Scientist: What are we looking at? I have two sequences here. The first is the target, an SCP2 domain-containing protein from Thermotogota: MTAEKIARIIKEHFDEISVGDFSGTFQIIVHGETSEAFSFIFSEGKMEFAKGKIDNPDCTIETDEATFQALLEGTKRPMAAFMTGKLKVTGNLDLALKFGQMLG

The second is the binder we start from, a nanobody: QVQLVESGGGLVQAGGSLRLSCAASGIILGMFPVAWYRQDPGKQRALVARINPGGNTKYDDSVKGRFTISRDNAKNTVHLQMNSLKPEDTAVYYCNAYRRIIKLNYWGQGTQVTVSS

The two are predicted to dock like this:
Amino acid sequence: MTAEKIARIIKEHFDEISVGDFSGTFQIIVHGETSEAFSFIFSEGKMEFAKGKIDNPDCTIETDEATFQALLEGTKRPMAAFMTGKLKVTGNLDLALKFGQMLG
Amino acid sequence: QVQLVESGGGLVQAGGSLRLSCAASGIILGMFPVAWYRQDPGKQRALVARINPGGNTKYDDSVKGRFTISRDNAKNTVHLQMNSLKPEDTAVYYCNAYRRIIKLNYWGQGTQVTVSS
């Protein structure tokens, strides 16, 4: 599963669910043949998605295509990926946890 | 590879009990809504019972009070306790795990339940 397909799956998921009062800016970096960056911006019950990097995100989540695919498929737990270094999270960890909870 | 394997089916007389088990490899059942479906010949699979990751359950009206779905996360299994069985409970029973974000259903191969009068 490519980085671009992973990002599209996540975007479509958030388009379909209610995020309530959740707010924050997320940089997602996915490593494959090349490294790709995507942004997810949550405010006032809405999510805005774009390809590319954003300045000073609240949280950056970085992993490879295989690991992200395994997380999406339910074959690997996020904490296991984090503890083994396969999933790197920088910035606001509480926001990263809430983001991951909404994906599950 | 992902596998769901059902067991515990068989032939039983009306009024009897069976315990179905669904064992998973390659996925973590605790992260999924897991369900039992039944299939009659020539018909679509119909929901019998479901258990969500938070433990909430849902049952078809025809099995309420007789069937109980449960989860054992340590063993990566889900069970269906089938009590007070009736001939109309005769069907192939399938375990299902649904991953919403990728809209993917994982299915087992099914286990036959036959209830004789």
């Amino acid at each position: 599963m490519t980085a671009e397909k992973i990002a599209r799956i996540i975007k479509e998921h958030f388009d379909e669910i209610s995020v309530g009062d959740f707010s924050g800016t997320f940089q997602i970096i996915v490593h494959g043949e090349t490294s790709e960056a995507f942004s997810f911006i949550f405010s006032e019950g809405k999510m805005e998605f774009a390809k590319g990097k954003i300045d000073n995100p609240d949280c950056t989540i970085e992993t490879d295509e295989a690991t992200f695919q395994a997380l999406l498929e339910g074959t690997k737990r996020p904490m296991a990926a984090f503890m083994t270094g396969k999933l790197k999270v920088t910035g606001n960890l509480d926001l990263a946890l809430k983001f991951g909870q909404m994906l599950g | 590879q992902v596998q769901l394997v059902e067991s515990g089916g068989g032939l039983v007389q009306a009024g009897g009990s069976l315990r179905l088990s669904c064992a998973a490899s390659g996925i973590i059942l605790g992260m999924f809504p897991v369900a039992w479906y039944r299939q009659d010949p020539g018909k679509q699979r119909a929901l019998v019972a479901r258990i969500n990751p938070g433990g909430n359950t849902k049952y078809d009206d025809s099995v309420k009070g007789r069937f109980t779905i449960s989860r054992d996360n340590a063993k990566n299994t889900v069970h269906l306790q089938m009590n007070s069985l009736k001939p109309e409970d005769t069907a192939v029973y399938y375990c299902n795990a649904y991953r919403r974000i990728i809209k993917l259903n994982y299915w087992g191969q099914g286990t036959q339940v036959t209830v004789s009068s």

Where does it sit?

Colleague: On a patch built from both helices and loops. The target's helices supply Ile9, Ile10, His13, Glu16, Leu71, Leu72, Glu73 and Pro78; its loops supply Met1, Ile17, Gly74, Thr75, Lys76, Arg77, Leu103 and Gly104. Two binder loops do the work. In CDR1, Ile28 pairs backbone to backbone with Gly74 and lies against Lys76 and Arg77, while Met31 and Phe32 cover Gly74. In CDR3, Arg99 hydrogen-bonds to the backbone of Leu71 and Leu72, Ile101 and Ile102 fill greasy ground around Leu72, and Lys103 forms a salt bridge with Glu16. Numbers simply run along each chain. The structures and the binding effects we discuss are all computed predictions; nothing has been measured.

Scientist: The first variant has histidine in place of Arg99 in CDR3. What is at stake?

Colleague: The arginine side chain's hydrogen bonds to the backbone of target Leu71 and Leu72. The variant is predicted to bind far worse, so the starting design remains the best design so far. The model finds no placement for the histidine that can be trusted. A likely reason is that histidine is shorter and carries little positive charge.

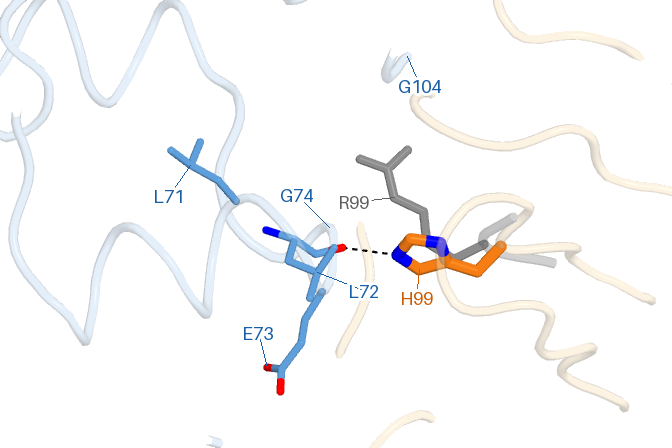
Close-up of histidine in place of Arg99, with the old side chain gray, the new one orange, and the target's Leu71, Leu72, Glu73, Gly74 and Gly104 blue. Dashes in these pictures mark polar contacts in a single prediction; the text follows the consensus of the predictions, so the two can differ.

Scientist: Now CDR1, with histidine in place of Phe32. What does the phenylalanine touch?

Colleague: It rests on the target's Gly74. With histidine there, the variant scores far below the best design so far, which is kept. Again the new side chain has no reliable position. Histidine is the more polar ring, which probably suits this contact less.

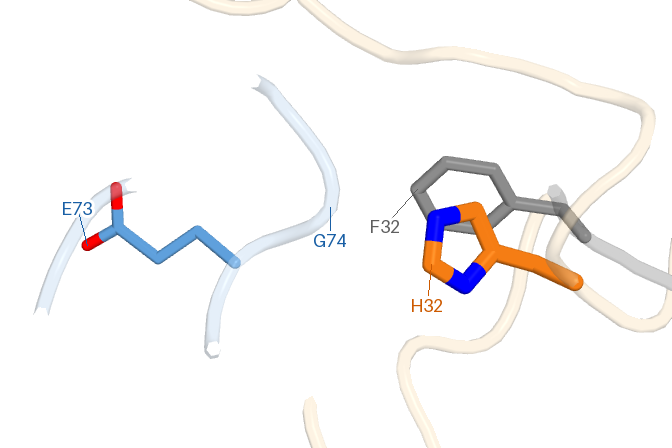
Close-up of histidine in place of Phe32, with the target's Glu73 and Gly74.

Scientist: And leucine in place of Phe32, which keeps the greasy character but drops the ring?

Colleague: The same contact with Gly74 is in play. The modelled interface deteriorates, though less severely than with histidine, and the change is not kept. Leucine's position is uncertain too. Perhaps both greasiness and the aromatic ring count here.

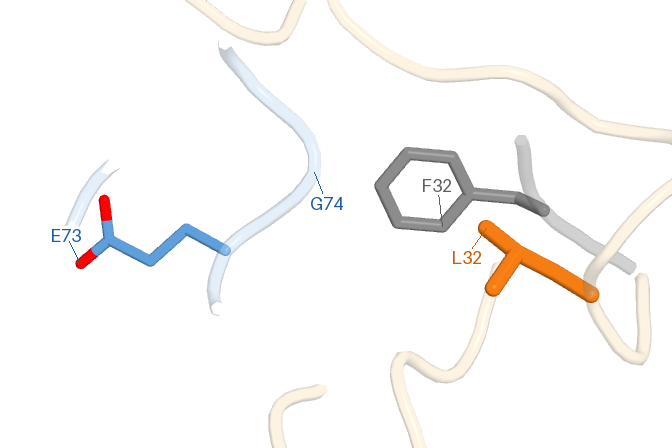
Close-up of leucine in place of Phe32, with the target's Glu73 and Gly74.

Scientist: Back in CDR3, a variant puts glutamine in place of Ile101. That isoleucine lies against His13, Leu72 and Leu103 of the target. How does glutamine do?

Colleague: It is much less likely to bind, by the model, and the best design so far stands. No dependable pose emerges for the glutamine. A polar side chain is probably a poor match for a spot lined by two leucines.

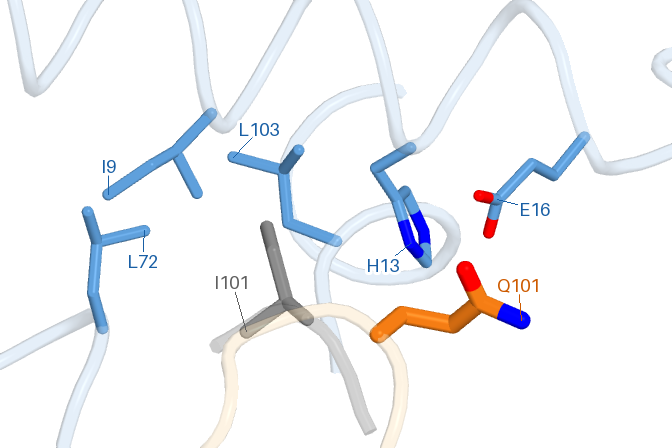
Glutamine in place of Ile101, laid onto the earlier design's pose, with the target's Ile9, His13, Glu16, Leu72 and Leu103.

Scientist: What about proline in place of Ile27, at the start of CDR1?

Colleague: Ile27 only grazes Glu73, Gly74 and Thr75 of the target. Even so, there is a large predicted loss, and the change is dropped. The proline cannot be placed with confidence. Such slight contacts don't account for the size of the drop; proline's rigidity may disturb the loop, but the contacts do not show that.

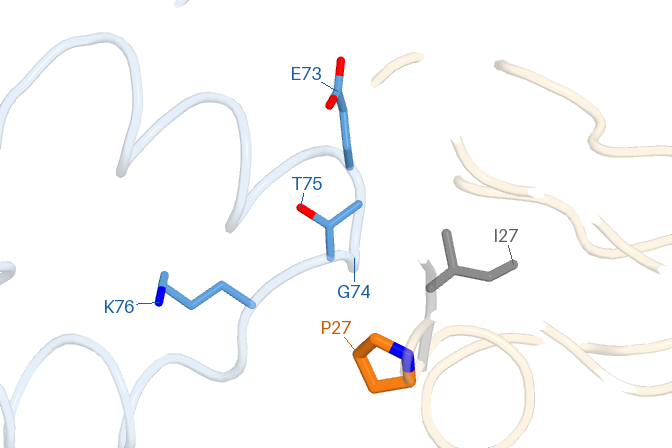
Proline in place of Ile27, laid onto the earlier design's pose, with the target's Glu73, Gly74, Thr75 and Lys76.

Scientist: Then threonine in place of Met31, also in CDR1. The methionine covers Gly74 and Arg77 on the target, correct?

Colleague: Yes. The variant scores about level with the best design so far, which is left unchanged. Threonine, smaller and more polar, keeps no lasting contact with the target. In this design, then, the methionine's contacts seem to be worth little.

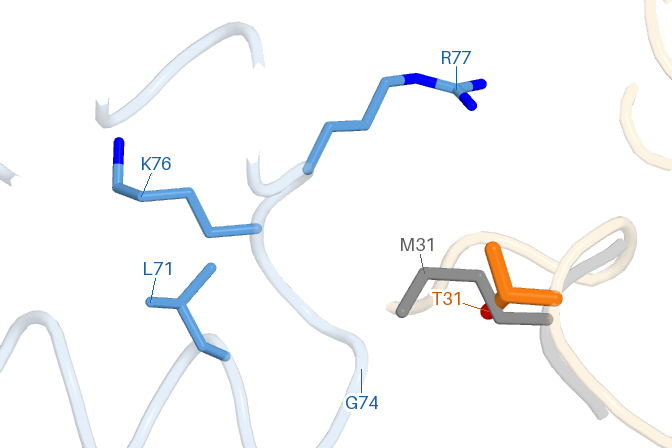
Close-up of threonine in place of Met31, with the target's Leu71, Gly74, Lys76 and Arg77.

Scientist: Next, methionine in place of Ile102 in CDR3. What does the isoleucine hold?

Colleague: It sits against Ile9, Leu72 and Glu73 of the target. The variant is predicted to bind far better, and it becomes the best design so far. Met102 meets the same three residues. The new contacts are made by its neighbors: Arg100 now reaches His13 and Ile17, and Leu104 reaches Glu73. Methionine is greasy like isoleucine but longer and unbranched, which may let the loop settle differently.

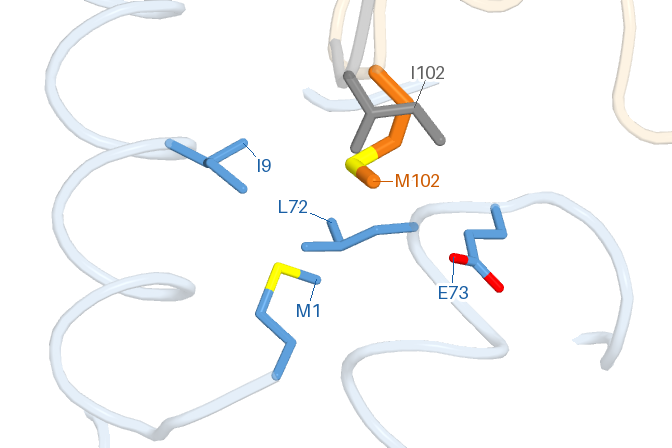
Close-up of methionine in place of Ile102, with the target's Met1, Ile9, Leu72 and Glu73.

Scientist: Building on that design, one variant has isoleucine in place of Leu104, the residue now touching Glu73. Does so small a change matter?

Colleague: By the model, a great deal: it scores far below the best design so far, and Leu104 stays. Isoleucine has no stable contact with the target, although Arg99 now lies against Glu73. The two side chains match in size and greasiness, so the difference in branching is the likeliest cause.

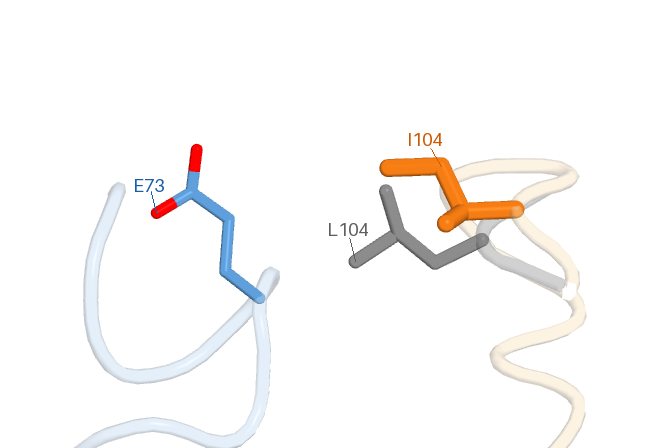
Close-up of isoleucine in place of Leu104, with the target's Glu73.

Scientist: Serine in place of Arg99 returns to an earlier position. What does the arginine do in the current design?

Colleague: It still hydrogen-bonds to the backbone of Leu71 and Leu72, and it also lies along Leu72 and Gly74. The modelled interface deteriorates badly with serine, so the arginine is retained. The serine has no believable pose. It is short and uncharged, probably too small to replace what arginine does.

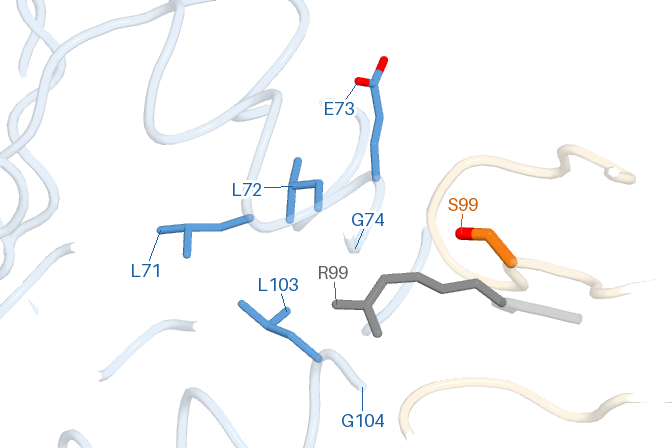
Close-up of serine in place of Arg99, with the target's Leu71, Leu72, Glu73, Gly74, Leu103 and Gly104.

Scientist: And phenylalanine in place of Leu104, a bulkier greasy group over Glu73?

Colleague: This one is predicted to bind worse, though not as badly as the isoleucine version, and it is set aside. Phenylalanine merely brushes Glu73. Its larger ring probably fits less well than leucine.

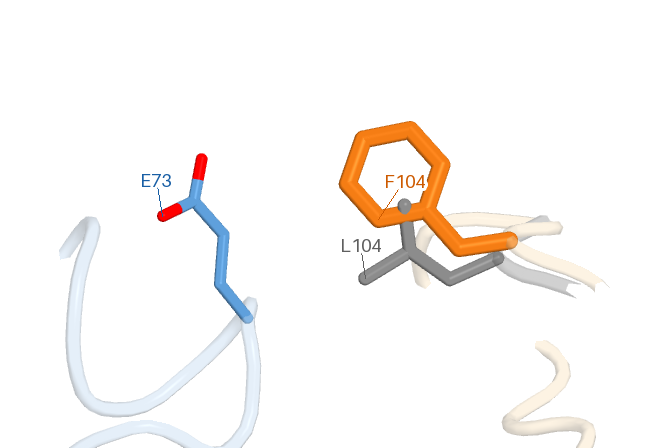
Close-up of phenylalanine in place of Leu104, with the target's Glu73.

Scientist: Met31 comes up again, this time with isoleucine in its place. Are its contacts still the same?

Colleague: They are broader in this design: Gly74, Lys76 and Arg77. The isoleucine variant is less likely to bind, by the model, and Met31 remains. Only the contact with Gly74 survives. Isoleucine is greasy but shorter, so it may not reach the other two.

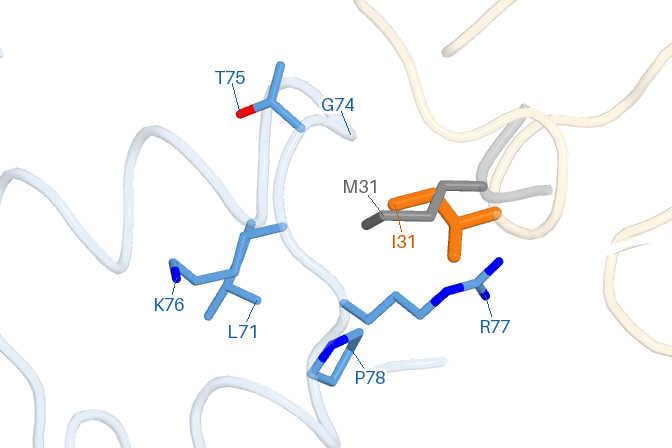
Close-up of isoleucine in place of Met31, with the target's Leu71, Gly74, Thr75, Lys76, Arg77 and Pro78.

Scientist: What of isoleucine in place of Arg100, which lies against His13 and Ile17?

Colleague: There is a large predicted loss, and the best design so far keeps its arginine. Isoleucine just skims His13 and no longer meets Ile17. Being shorter and uncharged, it probably cannot cover the same ground.

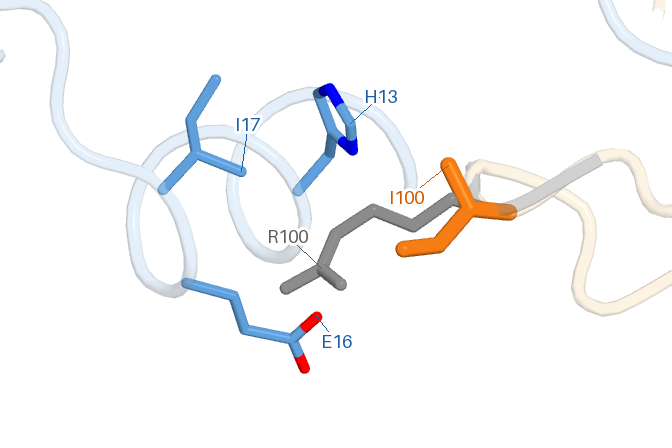
Close-up of isoleucine in place of Arg100, with the target's His13, Glu16 and Ile17.

Scientist: Asparagine in place of Met31 would bring a polar group to Gly74, Lys76 and Arg77. Does that help?

Colleague: No: the variant scores far below the best design so far, and the change is not adopted. Asparagine does hydrogen-bond to the backbone of Gly74 and Lys76 and still lies against Gly74, but the contact with Arg77 is gone. The new bonds apparently don't repay the loss of the longer, greasy side chain.

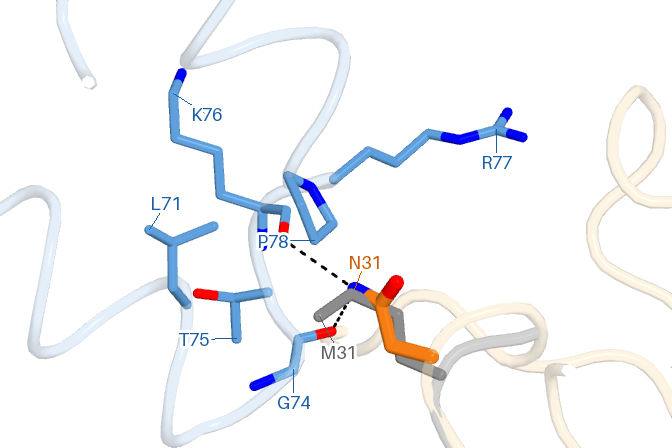
Close-up of asparagine in place of Met31, with the target's Leu71, Gly74, Thr75, Lys76, Arg77 and Pro78.

Scientist: Lysine in place of Arg99 keeps the positive charge. The arginine's bonds to Leu71 and Leu72 and its contacts with Leu72 and Gly74 are all at stake again. What happens?

Colleague: The prediction hardly moves, and the arginine version is carried on. Lysine lies against Leu72 and Glu73 without the arginine's hydrogen bonds, while Met31 picks up Leu71 and Met102 picks up Met1. Since histidine and serine both fare far worse here, a long, positively charged side chain seems to be what counts.

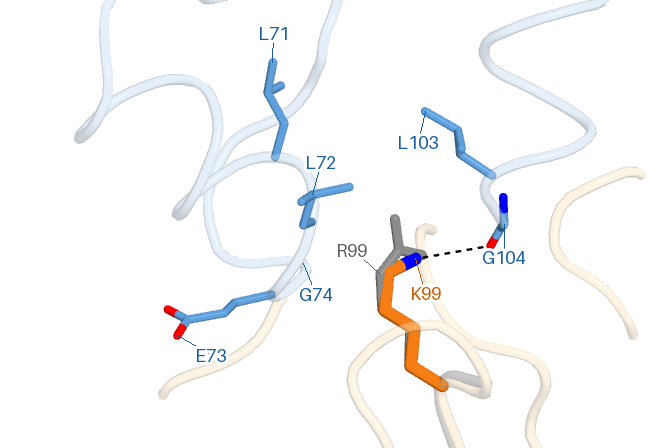
Close-up of lysine in place of Arg99, with the target's Leu71, Leu72, Glu73, Gly74, Leu103 and Gly104.

Scientist: Here is a residue we haven't discussed: leucine in place of Pro33, at the end of CDR1. Does the proline touch the target?

Colleague: Not in any steady way. The variant is predicted to bind far better and becomes the best design so far. Leu33 makes no steady contact either; the gains are in CDR3, where Arg99 now hydrogen-bonds to the backbone of Leu103 and lies against Gly104, and Ile101 pairs backbone to backbone with Gly104. The effect looks indirect, and the contacts don't reveal how it is passed along.

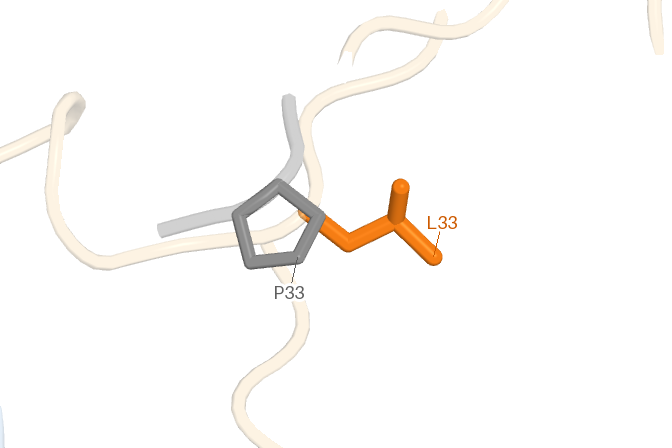
Close-up of leucine in place of Pro33, where no target residue is close enough to be drawn.

Scientist: With that design as the base, leucine goes in place of Ile101. What does the isoleucine hold now?

Colleague: It lies against Ile10, His13, Leu72, Leu103 and Gly104, besides its backbone bond with Gly104. The leucine variant is predicted to bind far worse, so Ile101 stays. Leucine meets Ile9, His13, Leu72 and Leu103, but the bond to Gly104 is lost, as are Arg99's contacts with Leu103's backbone and Gly104. Arg100 gains a hydrogen bond to the backbone of Glu16 but leaves His13. With size and greasiness equal, the shape of the side chain probably matters.

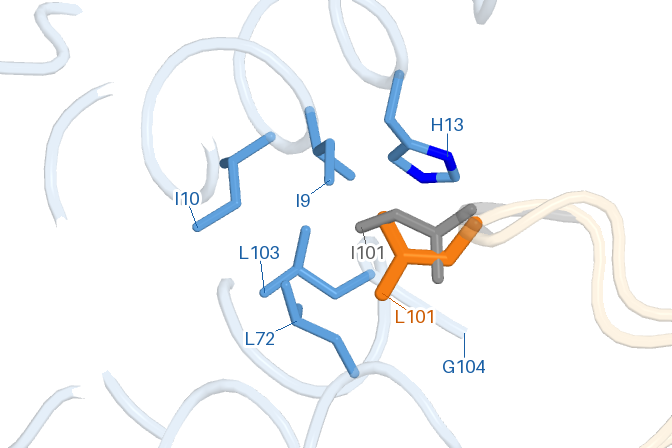
Close-up of leucine in place of Ile101, with the target's Ile9, Ile10, His13, Leu72, Leu103 and Gly104.

Scientist: Which design comes out on top overall?

Colleague: The one with methionine at 102 and leucine at 33, which is predicted to bind far better than the starting design: QVQLVESGGGLVQAGGSLRLSCAASGIILGMFLVAWYRQDPGKQRALVARINPGGNTKYDDSVKGRFTISRDNAKNTVHLQMNSLKPEDTAVYYCNAYRRIMKLNYWGQGTQVTVSS

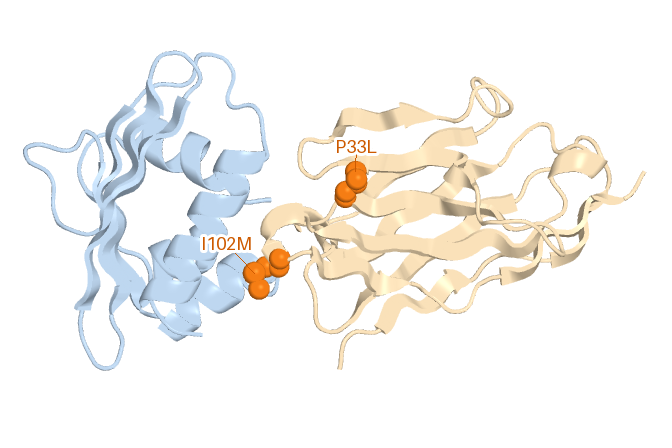
The whole final complex, target pale blue and binder pale orange, with the side chains that differ from the start as orange spheres.

Scientist: So what does this target want from a binder?

Colleague: The predictions favor a greasy CDR3 flanked by positive charge. Position 99 wants a long, positively charged side chain, arginine or lysine, near Leu71, Leu72 and Glu73; short or weakly charged ones should be avoided. Position 100 favors arginine, which in the final model also forms a salt bridge with Glu16; isoleucine does poorly there. Position 101 calls for isoleucine in particular, since both polar glutamine and greasy leucine lose heavily. Methionine suits 102 better than isoleucine, and leucine suits 104 better than isoleucine or phenylalanine.

In CDR1, phenylalanine at 32 is favored over histidine or leucine against Gly74, and proline at 27 is best avoided. Position 31 is less settled: threonine matches methionine in the starting design, yet isoleucine and asparagine both lose in the later one, so methionine is the safer choice. Finally, leucine at 33 shows that a residue can help without touching the target. Whether any of these designs truly binds is still unknown.